# A nanobody against a bacterial plasmid stabilization protein

An aspartate stands on one helix of the target, a bacterial plasmid stabilization protein, placing a negative charge beside a stretch of leucines and isoleucines. The site spans that helix, a second helix and a short strand. All structures and binding outcomes here are a model's predictions, and none comes from an assay.

Target: MNIRLLEPAQTELDGAIEWYASQAPGLGQAFLLETLKTLKLISQFPNAWHPLSPTLRRCRLNRFPYSIIYSADESDLLVIAVAHQHRKPQYWKNRVQAR

Starting nanobody: QVQLVESGGGLVQAGDSLRLSCAASGRTFSIYSMAWFRQAPGKEREFVAAIISSSGNTYYADSVRGRFTISKDNAKNTVNLRMNSLKSEDTAIYYCAASNRREIIGIFDPEGYDYWGQGTQVTVSS

Predicted complex (target, then binder):
Amino acid sequence: MNIRLLEPAQTELDGAIEWYASQAPGLGQAFLLETLKTLKLISQFPNAWHPLSPTLRRCRLNRFPYSIIYSADESDLLVIAVAHQHRKPQYWKNRVQAR
Amino acid sequence: QVQLVESGGGLVQAGDSLRLSCAASGRTFSIYSMAWFRQAPGKEREFVAAIISSSGNTYYADSVRGRFTISKDNAKNTVNLRMNSLKSEDTAIYYCAASNRREIIGIFDPEGYDYWGQGTQVTVSS
């Protein structure tokens, strides 16, 4: 399954990594590794996680207060957001609007 | 559009140190990340360490954390790998790699890198 991040989601991931890296040695890498593990679980079981809509789901990271907001089809996993649990609910909703 | 040349490999004894260097040339201003990978005989190419050019953030394989240090000298367009406390398990060909793509999720993966050096042999005898 091919993994793609929307540009805002990539910015969120980069920002979280940088923030954790500033907090303690190795913590930014730990966040990235946990994110990659979560993406692998989603790729293996794309329908196992909490539904948000007919097309969107949420999977929480195990050790960090973040969730992966995603959509998946047979070949592609699209990450809509890397969302901190304290962000406004559905702040990412406009990222999936048609153009 | 980026060329990479490794140097500094050799034969050493367990416990010794080595410093590998990777000189980058060409369109180096567009490099997002640089990394070291290694390949032992009969094994897949494996991640060793990486550095993000803009932030200076570094990443390490568990097997080398605490022993190896990646650094970048932007003035010389070189990336170095200082290897301390070498073990026989560190014996491999070491490859320098670089990517122009802003794709942090691929930073541990050989497929995340578009430019590769020819490699330098490191042999650690016990």

Numbering is sequential along each chain, without an antibody numbering scheme. Every replacement is in the binder. Each candidate is built on, and compared with, the best design so far, called the baseline.

## CDR3 and a neighbouring CDR2 position

With p.Arg102Trp, predicted affinity falls sharply. Binder Arg102 forms a salt bridge with target Asp14, whereas the tryptophan candidate has no reliable pose. A bulky, neutral ring is probably a poor partner for that carboxylate.

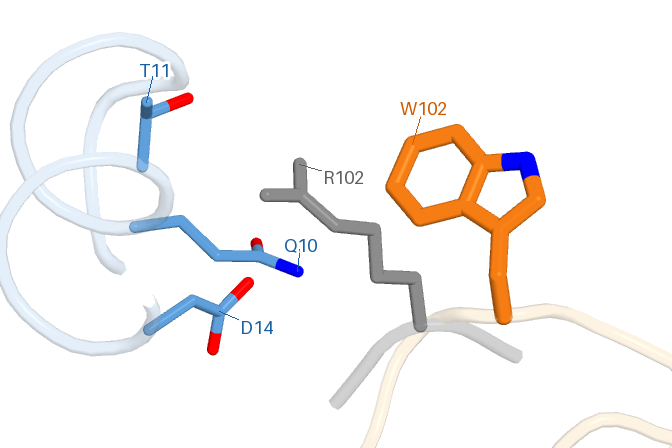
The p.Arg102Trp variant is laid onto the earlier pose near target Gln10, Thr11 and Asp14, with the old side chain gray, the new one orange and target residues blue. Only one of the repeated predictions is pictured each time, with dashes for its possible hydrogen bonds; the text goes by what most predictions agree on, which may be fewer bonds.

The p.Phe108Leu candidate is expected to be a much weaker binder. Phe108 lies against target Gln29, Leu32, Leu33 and Leu36 on the second helix, and with leucine the model cannot settle on a complex. Leucine is still hydrophobic, so the ring's size and flat shape seem to matter.

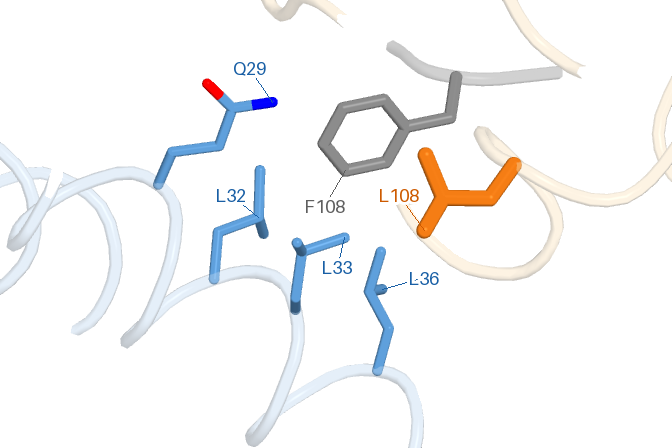
The p.Phe108Leu replacement is shown with target Gln29, Leu32, Leu33 and Leu36.

In CDR2, p.Ser53Met is predicted to be advantageous, and it joins the baseline. Neither serine nor methionine touches the target consistently, so the contacts at this position leave the gain unexplained.

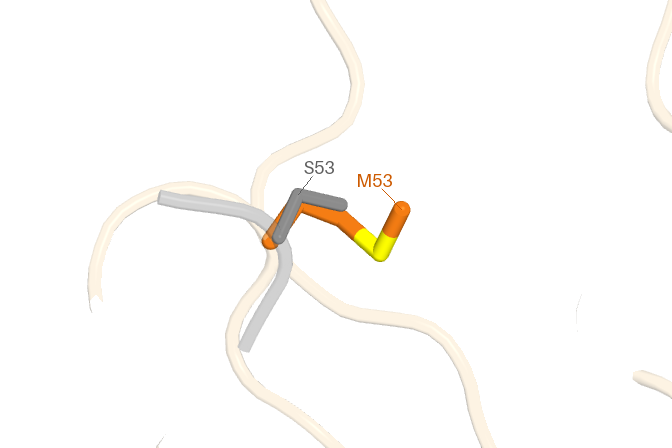
The p.Ser53Met replacement has no target residue close enough to draw.

Combining p.Ile104Thr and p.Phe108Leu gives a far lower predicted affinity. Ile104 rests against target Leu13, Ile17 and Leu32; threonine keeps Ile17 and hydrogen-bonds to Asp14. Leu108 reaches Leu32 and Leu33 but misses Gln29 and Leu36. Binder Ile105 trades target Ile3 for Leu13, and Arg102 loses a backbone hydrogen bond to target Gln10. The leucine is damaging on its own, so threonine need not be at fault.

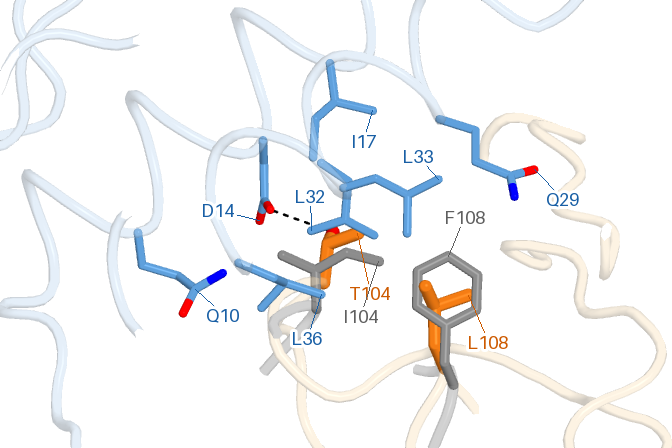
The p.Ile104Thr and p.Phe108Leu replacements appear with target residues including Asp14, Ile17, Leu32 and Leu36.

The pair p.Ser55Gly and p.Phe108Gly is predicted to be severely damaging, and no dependable pose emerges. Ser55 only grazes target Glu18, while Phe108 covers the leucines of the second helix. Removing the ring is the likelier cause, although the two changes are not separated.

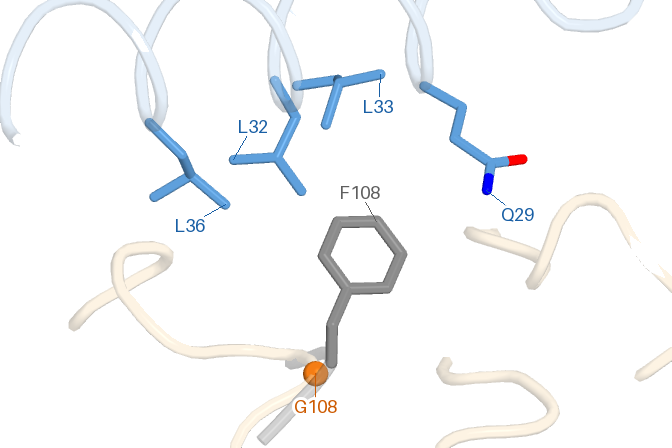
The p.Phe108Gly replacement is shown beside target Gln29, Leu32, Leu33 and Leu36.

Predicted affinity is lower with p.Arg102Asn. In the current baseline, Arg102 forms salt bridges with target Glu7 and Asp14. Asparagine keeps the backbone hydrogen bond to Gln10 but loses the salt bridges, which suggests that the position needs arginine's reach and positive charge.

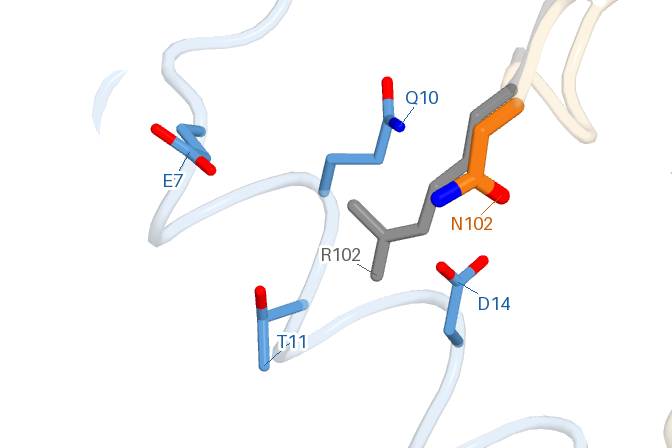
The p.Arg102Asn replacement faces target Glu7, Gln10, Thr11 and Asp14.

## CDR2 and CDR3 across the two helices

The candidate carrying p.Tyr59Trp is expected to be a far weaker binder. Binder Tyr59 packs against target Gln29 and Leu32. Tryptophan keeps Gln29 and picks up Ile17 and Gly28, but leaves Leu32. The larger ring apparently cannot sit where tyrosine does, and its new contacts do not compensate.

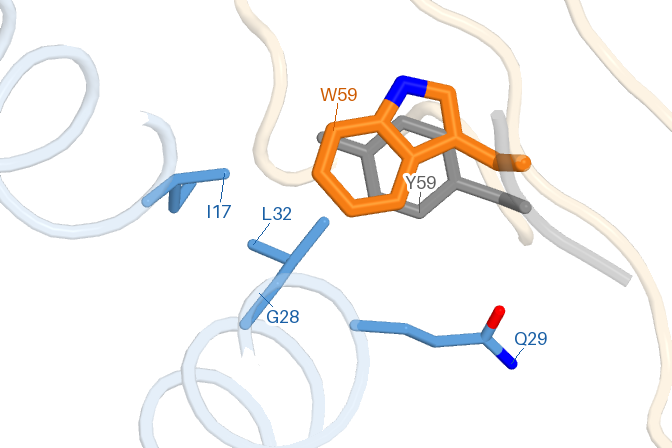
The p.Tyr59Trp replacement is drawn with target Ile17, Gly28, Gln29 and Leu32.

With p.Tyr59Asn, predicted affinity falls steeply. The model finds no convincing pose, plausibly because a short amide cannot cover Gln29 and Leu32 as tyrosine does. Both a larger and a smaller residue thus fare badly here.

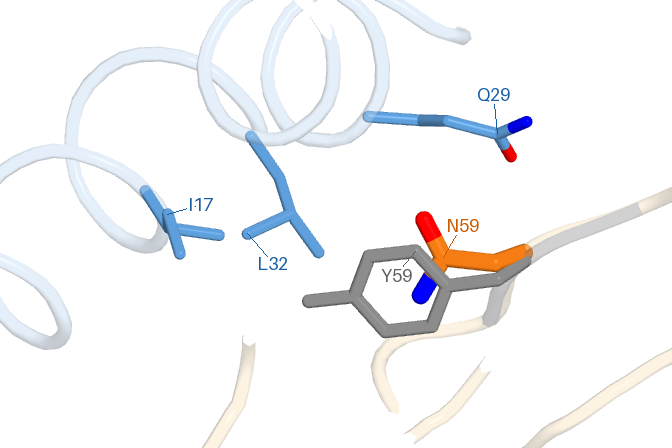
The p.Tyr59Asn variant is laid onto the earlier pose near target Ile17, Gln29 and Leu32.

Together, p.Asn57Arg and p.Ile104Asn are predicted to be highly damaging. Binder Asn57 skims target Ile17, Glu18 and Ala21, and Ile104 sits against Leu13, Ile17 and Leu32. The candidate has no trustworthy pose. An amide may suit that hydrophobic patch poorly, but the long arginine could also be responsible.

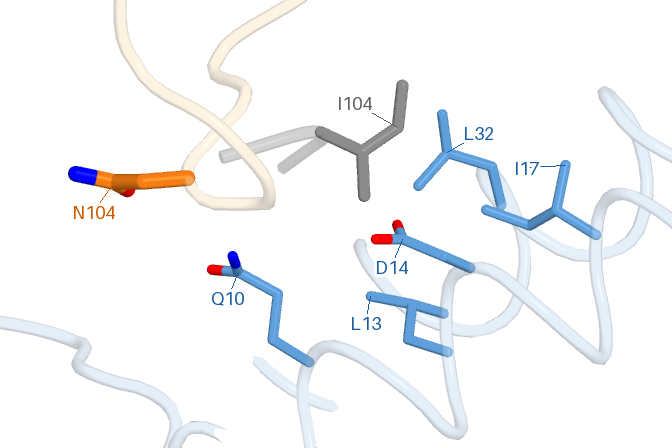
The p.Ile104Asn replacement is laid onto the earlier pose among target Gln10, Leu13, Asp14, Ile17 and Leu32.

For p.Tyr32His with p.Asn57Tyr, predicted affinity is lower. Binder Tyr32, in CDR1, brushes target Asp14, while histidine makes no lasting contact. Tyr57 packs against Glu18 and Ala21, but Arg102 loses its backbone hydrogen bond to Gln10. Closer packing at one position does not guarantee a better design, and neither replacement can be singled out.

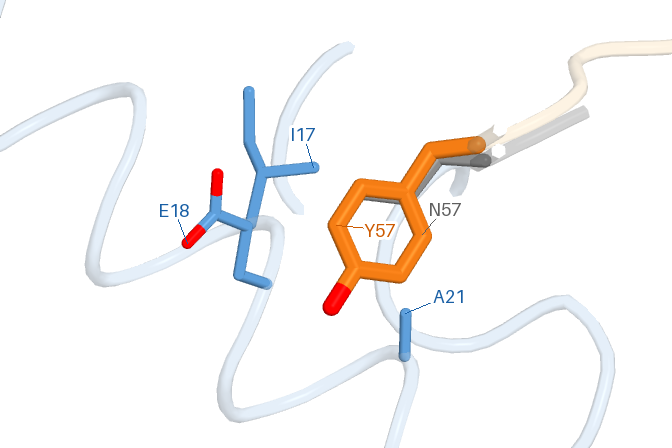
The p.Asn57Tyr replacement is shown with target Ile17, Glu18 and Ala21.

A candidate with p.Glu103Arg and p.Ile105Ser is expected to be a much weaker binder, and its placement is uncertain. Glu103 hardly meets target Gln10, whereas Ile105 nestles against Ile3 and Leu5 on the strand and Leu36 on the second helix. Serine would probably leave that nonpolar surface uncovered, though the charge reversal at 103 may contribute.

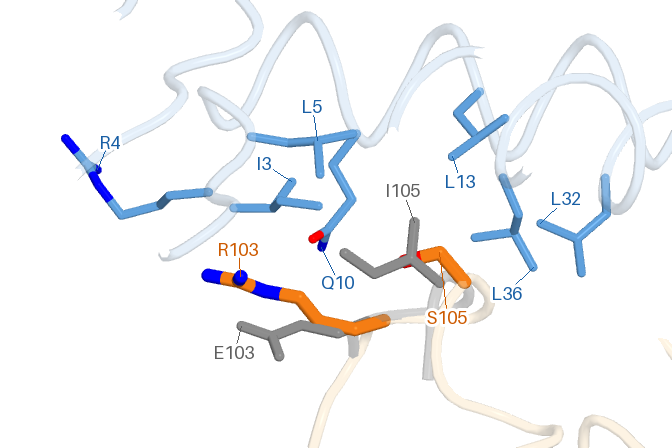
The p.Ile105Ser and p.Glu103Arg replacements are laid onto the earlier pose near target Ile3, Leu5, Gln10 and Leu36.

Predicted affinity rises with p.Asn57Val and p.Ile104Thr, and both enter the baseline. Val57 packs against target Glu18, as binder Ser55 now does too. Thr104 gives up Leu13 and Ile17, keeps Leu32, and hydrogen-bonds to Gln10 and Asp14. Arg102 exchanges its backbone bond to Gln10 for a hydrogen bond to target Thr11. With both a methyl and a hydroxyl, threonine plausibly suits this border between nonpolar and polar surface, but the gain belongs to the pair.

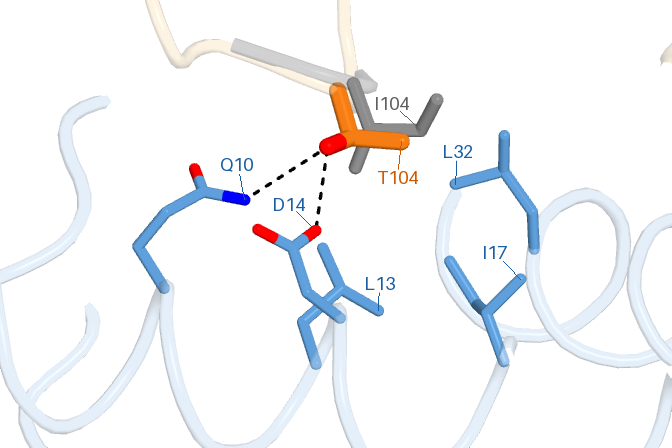
The p.Ile104Thr replacement sits among target Gln10, Leu13, Asp14, Ile17 and Leu32.

## Positions in and around CDR3

The replacements p.Ser33Ala and p.Ser99Ala are predicted to be tolerated, with essentially no change, and the baseline keeps its serines. Neither position contacts the target steadily before or after, so these hydroxyls appear dispensable.

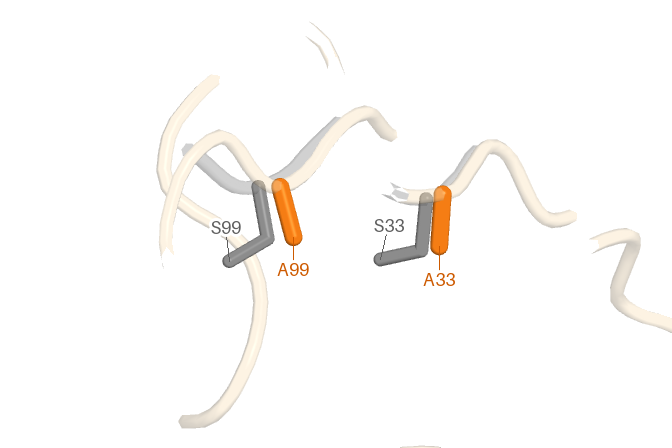
The p.Ser33Ala and p.Ser99Ala replacements have no target residue near enough to draw.

With p.Arg102Tyr and p.Phe108Val, predicted affinity is far lower, and the model offers no secure pose. Tyrosine lacks the charge that pairs Arg102 with target Glu7 and Asp14, and valine is probably too small to span Gln29, Leu32, Leu33 and Leu36. Either loss could be enough.

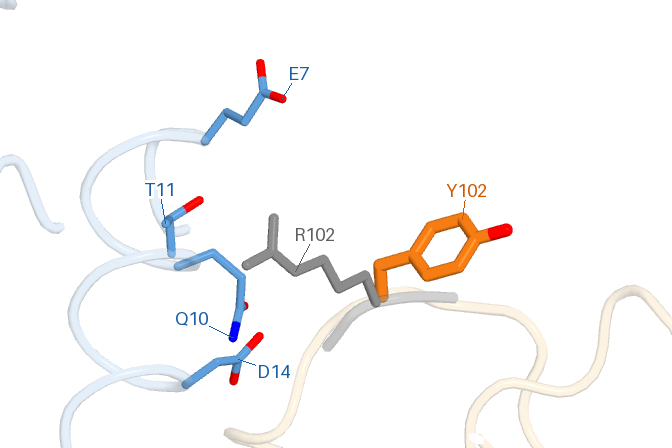
The p.Arg102Tyr replacement is shown with target Glu7, Gln10, Thr11 and Asp14.

The candidate with p.Ile52Val and p.Gly106Arg is expected to be a stronger binder and becomes the baseline. Position 52 has no persistent target contact with either residue. Gly106 has none either, but Arg106 hydrogen-bonds to the backbone of target Ile3. Reaching the strand's main chain is a plausible source of the gain, although the valine may also help indirectly.

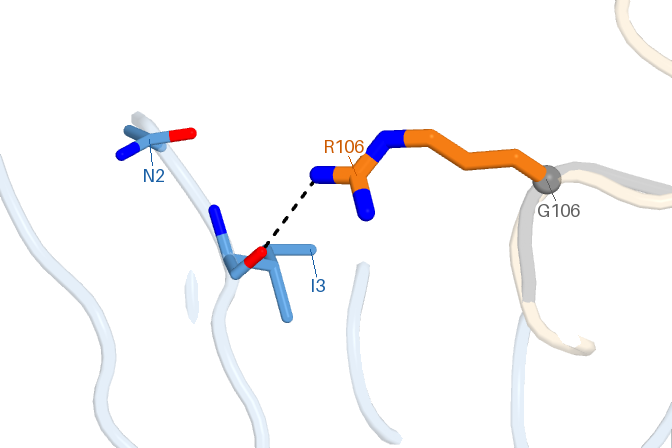
The p.Gly106Arg replacement is drawn beside target Asn2 and Ile3.

Predicted affinity is about the same with p.Val52Thr and p.Thr104Ile, so the baseline stands. Position 52 still makes no regular contact. Ile104 gives up the hydrogen bonds to target Gln10 and Asp14 and again packs against Leu13, Ile17 and Leu32. Binder Tyr32 gains a hydrogen bond to Asp14, and Val57 reaches target Ala21. Position 104 seems to work through either packing alone or a mix of packing and hydrogen bonds.

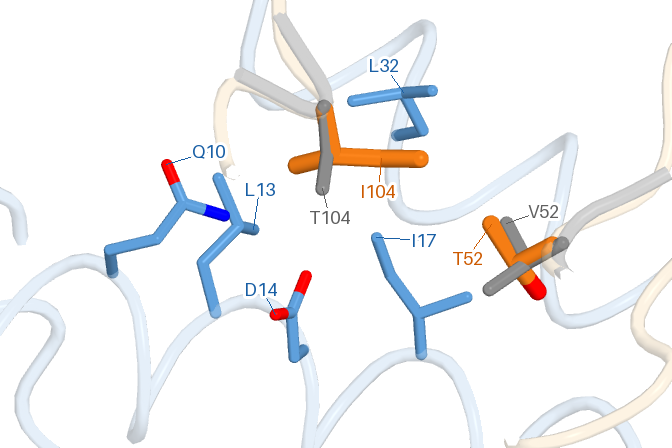
The p.Thr104Ile and p.Val52Thr replacements are shown with target Gln10, Leu13, Asp14, Ile17 and Leu32.

Making p.Ile107Leu and p.Phe108Ile together is predicted to be damaging, and neither is kept. Position 107 only skirts target Leu32 with either side chain. Ile108 retains Leu36 but loses Gln29, Leu32 and Leu33, while binder Val57 shifts from Glu18 to Ala21. Reduced coverage of the second helix is the likely cause, in line with the other replacements of Phe108.

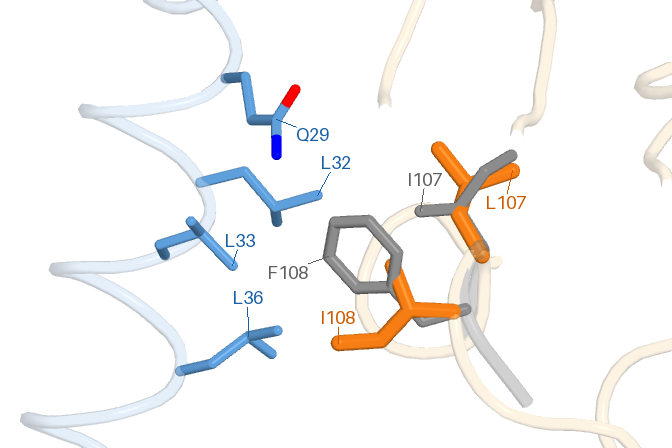
The p.Phe108Ile and p.Ile107Leu replacements appear with target Gln29, Leu32, Leu33 and Leu36.

## The whole interface

The best design carries p.Ile52Val, p.Ser53Met, p.Asn57Val, p.Ile104Thr and p.Gly106Arg. Its predicted affinity is much higher than that of the starting nanobody, and its interface is modelled with confidence.

Final nanobody: QVQLVESGGGLVQAGDSLRLSCAASGRTFSIYSMAWFRQAPGKEREFVAAIVMSSGVTYYADSVRGRFTISKDNAKNTVNLRMNSLKSEDTAIYYCAASNRRETIRIFDPEGYDYWGQGTQVTVSS

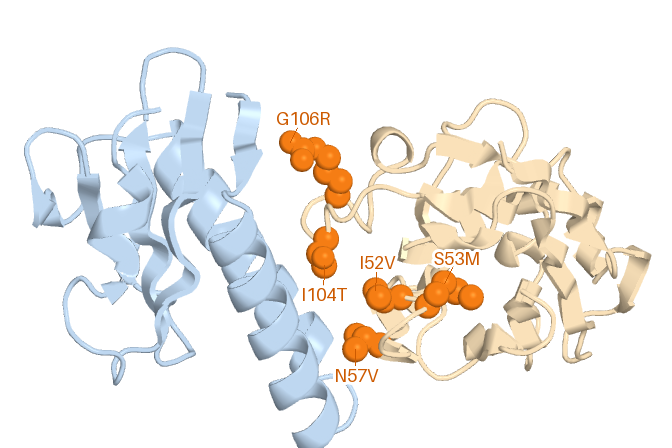
The final complex shows the target in pale blue, the binder in pale orange, and side chains that differ from the start as orange spheres.

On the second helix, the predictions favor two well-fitted aromatic rings: binder Phe108 over target Gln29, Leu32, Leu33 and Leu36, and Tyr59 against Gln29 and Leu32. In the framework, Arg65 and the backbone of Tyr60 also hydrogen-bond to Gln29. On the first helix, they favor a long, positive side chain, Arg102, paired with target Glu7 and Asp14, and a β-branched threonine or isoleucine at binder position 104.

Toward the strand, the favored design has hydrophobic Ile105 against target Ile3, Leu5 and Leu36, and Arg106 bonded to the backbone of Ile3. It also has a compact Val57 beside target Glu18. Support for these three comes only from paired replacements, while Met53 helps by itself for no evident reason.

The predictions argue against neutral residues at binder position 102, smaller nonaromatic ones at 108, and tryptophan or asparagine at 59. Less certainly, they also disfavor asparagine at 104, serine at 105 and bulky side chains at 57.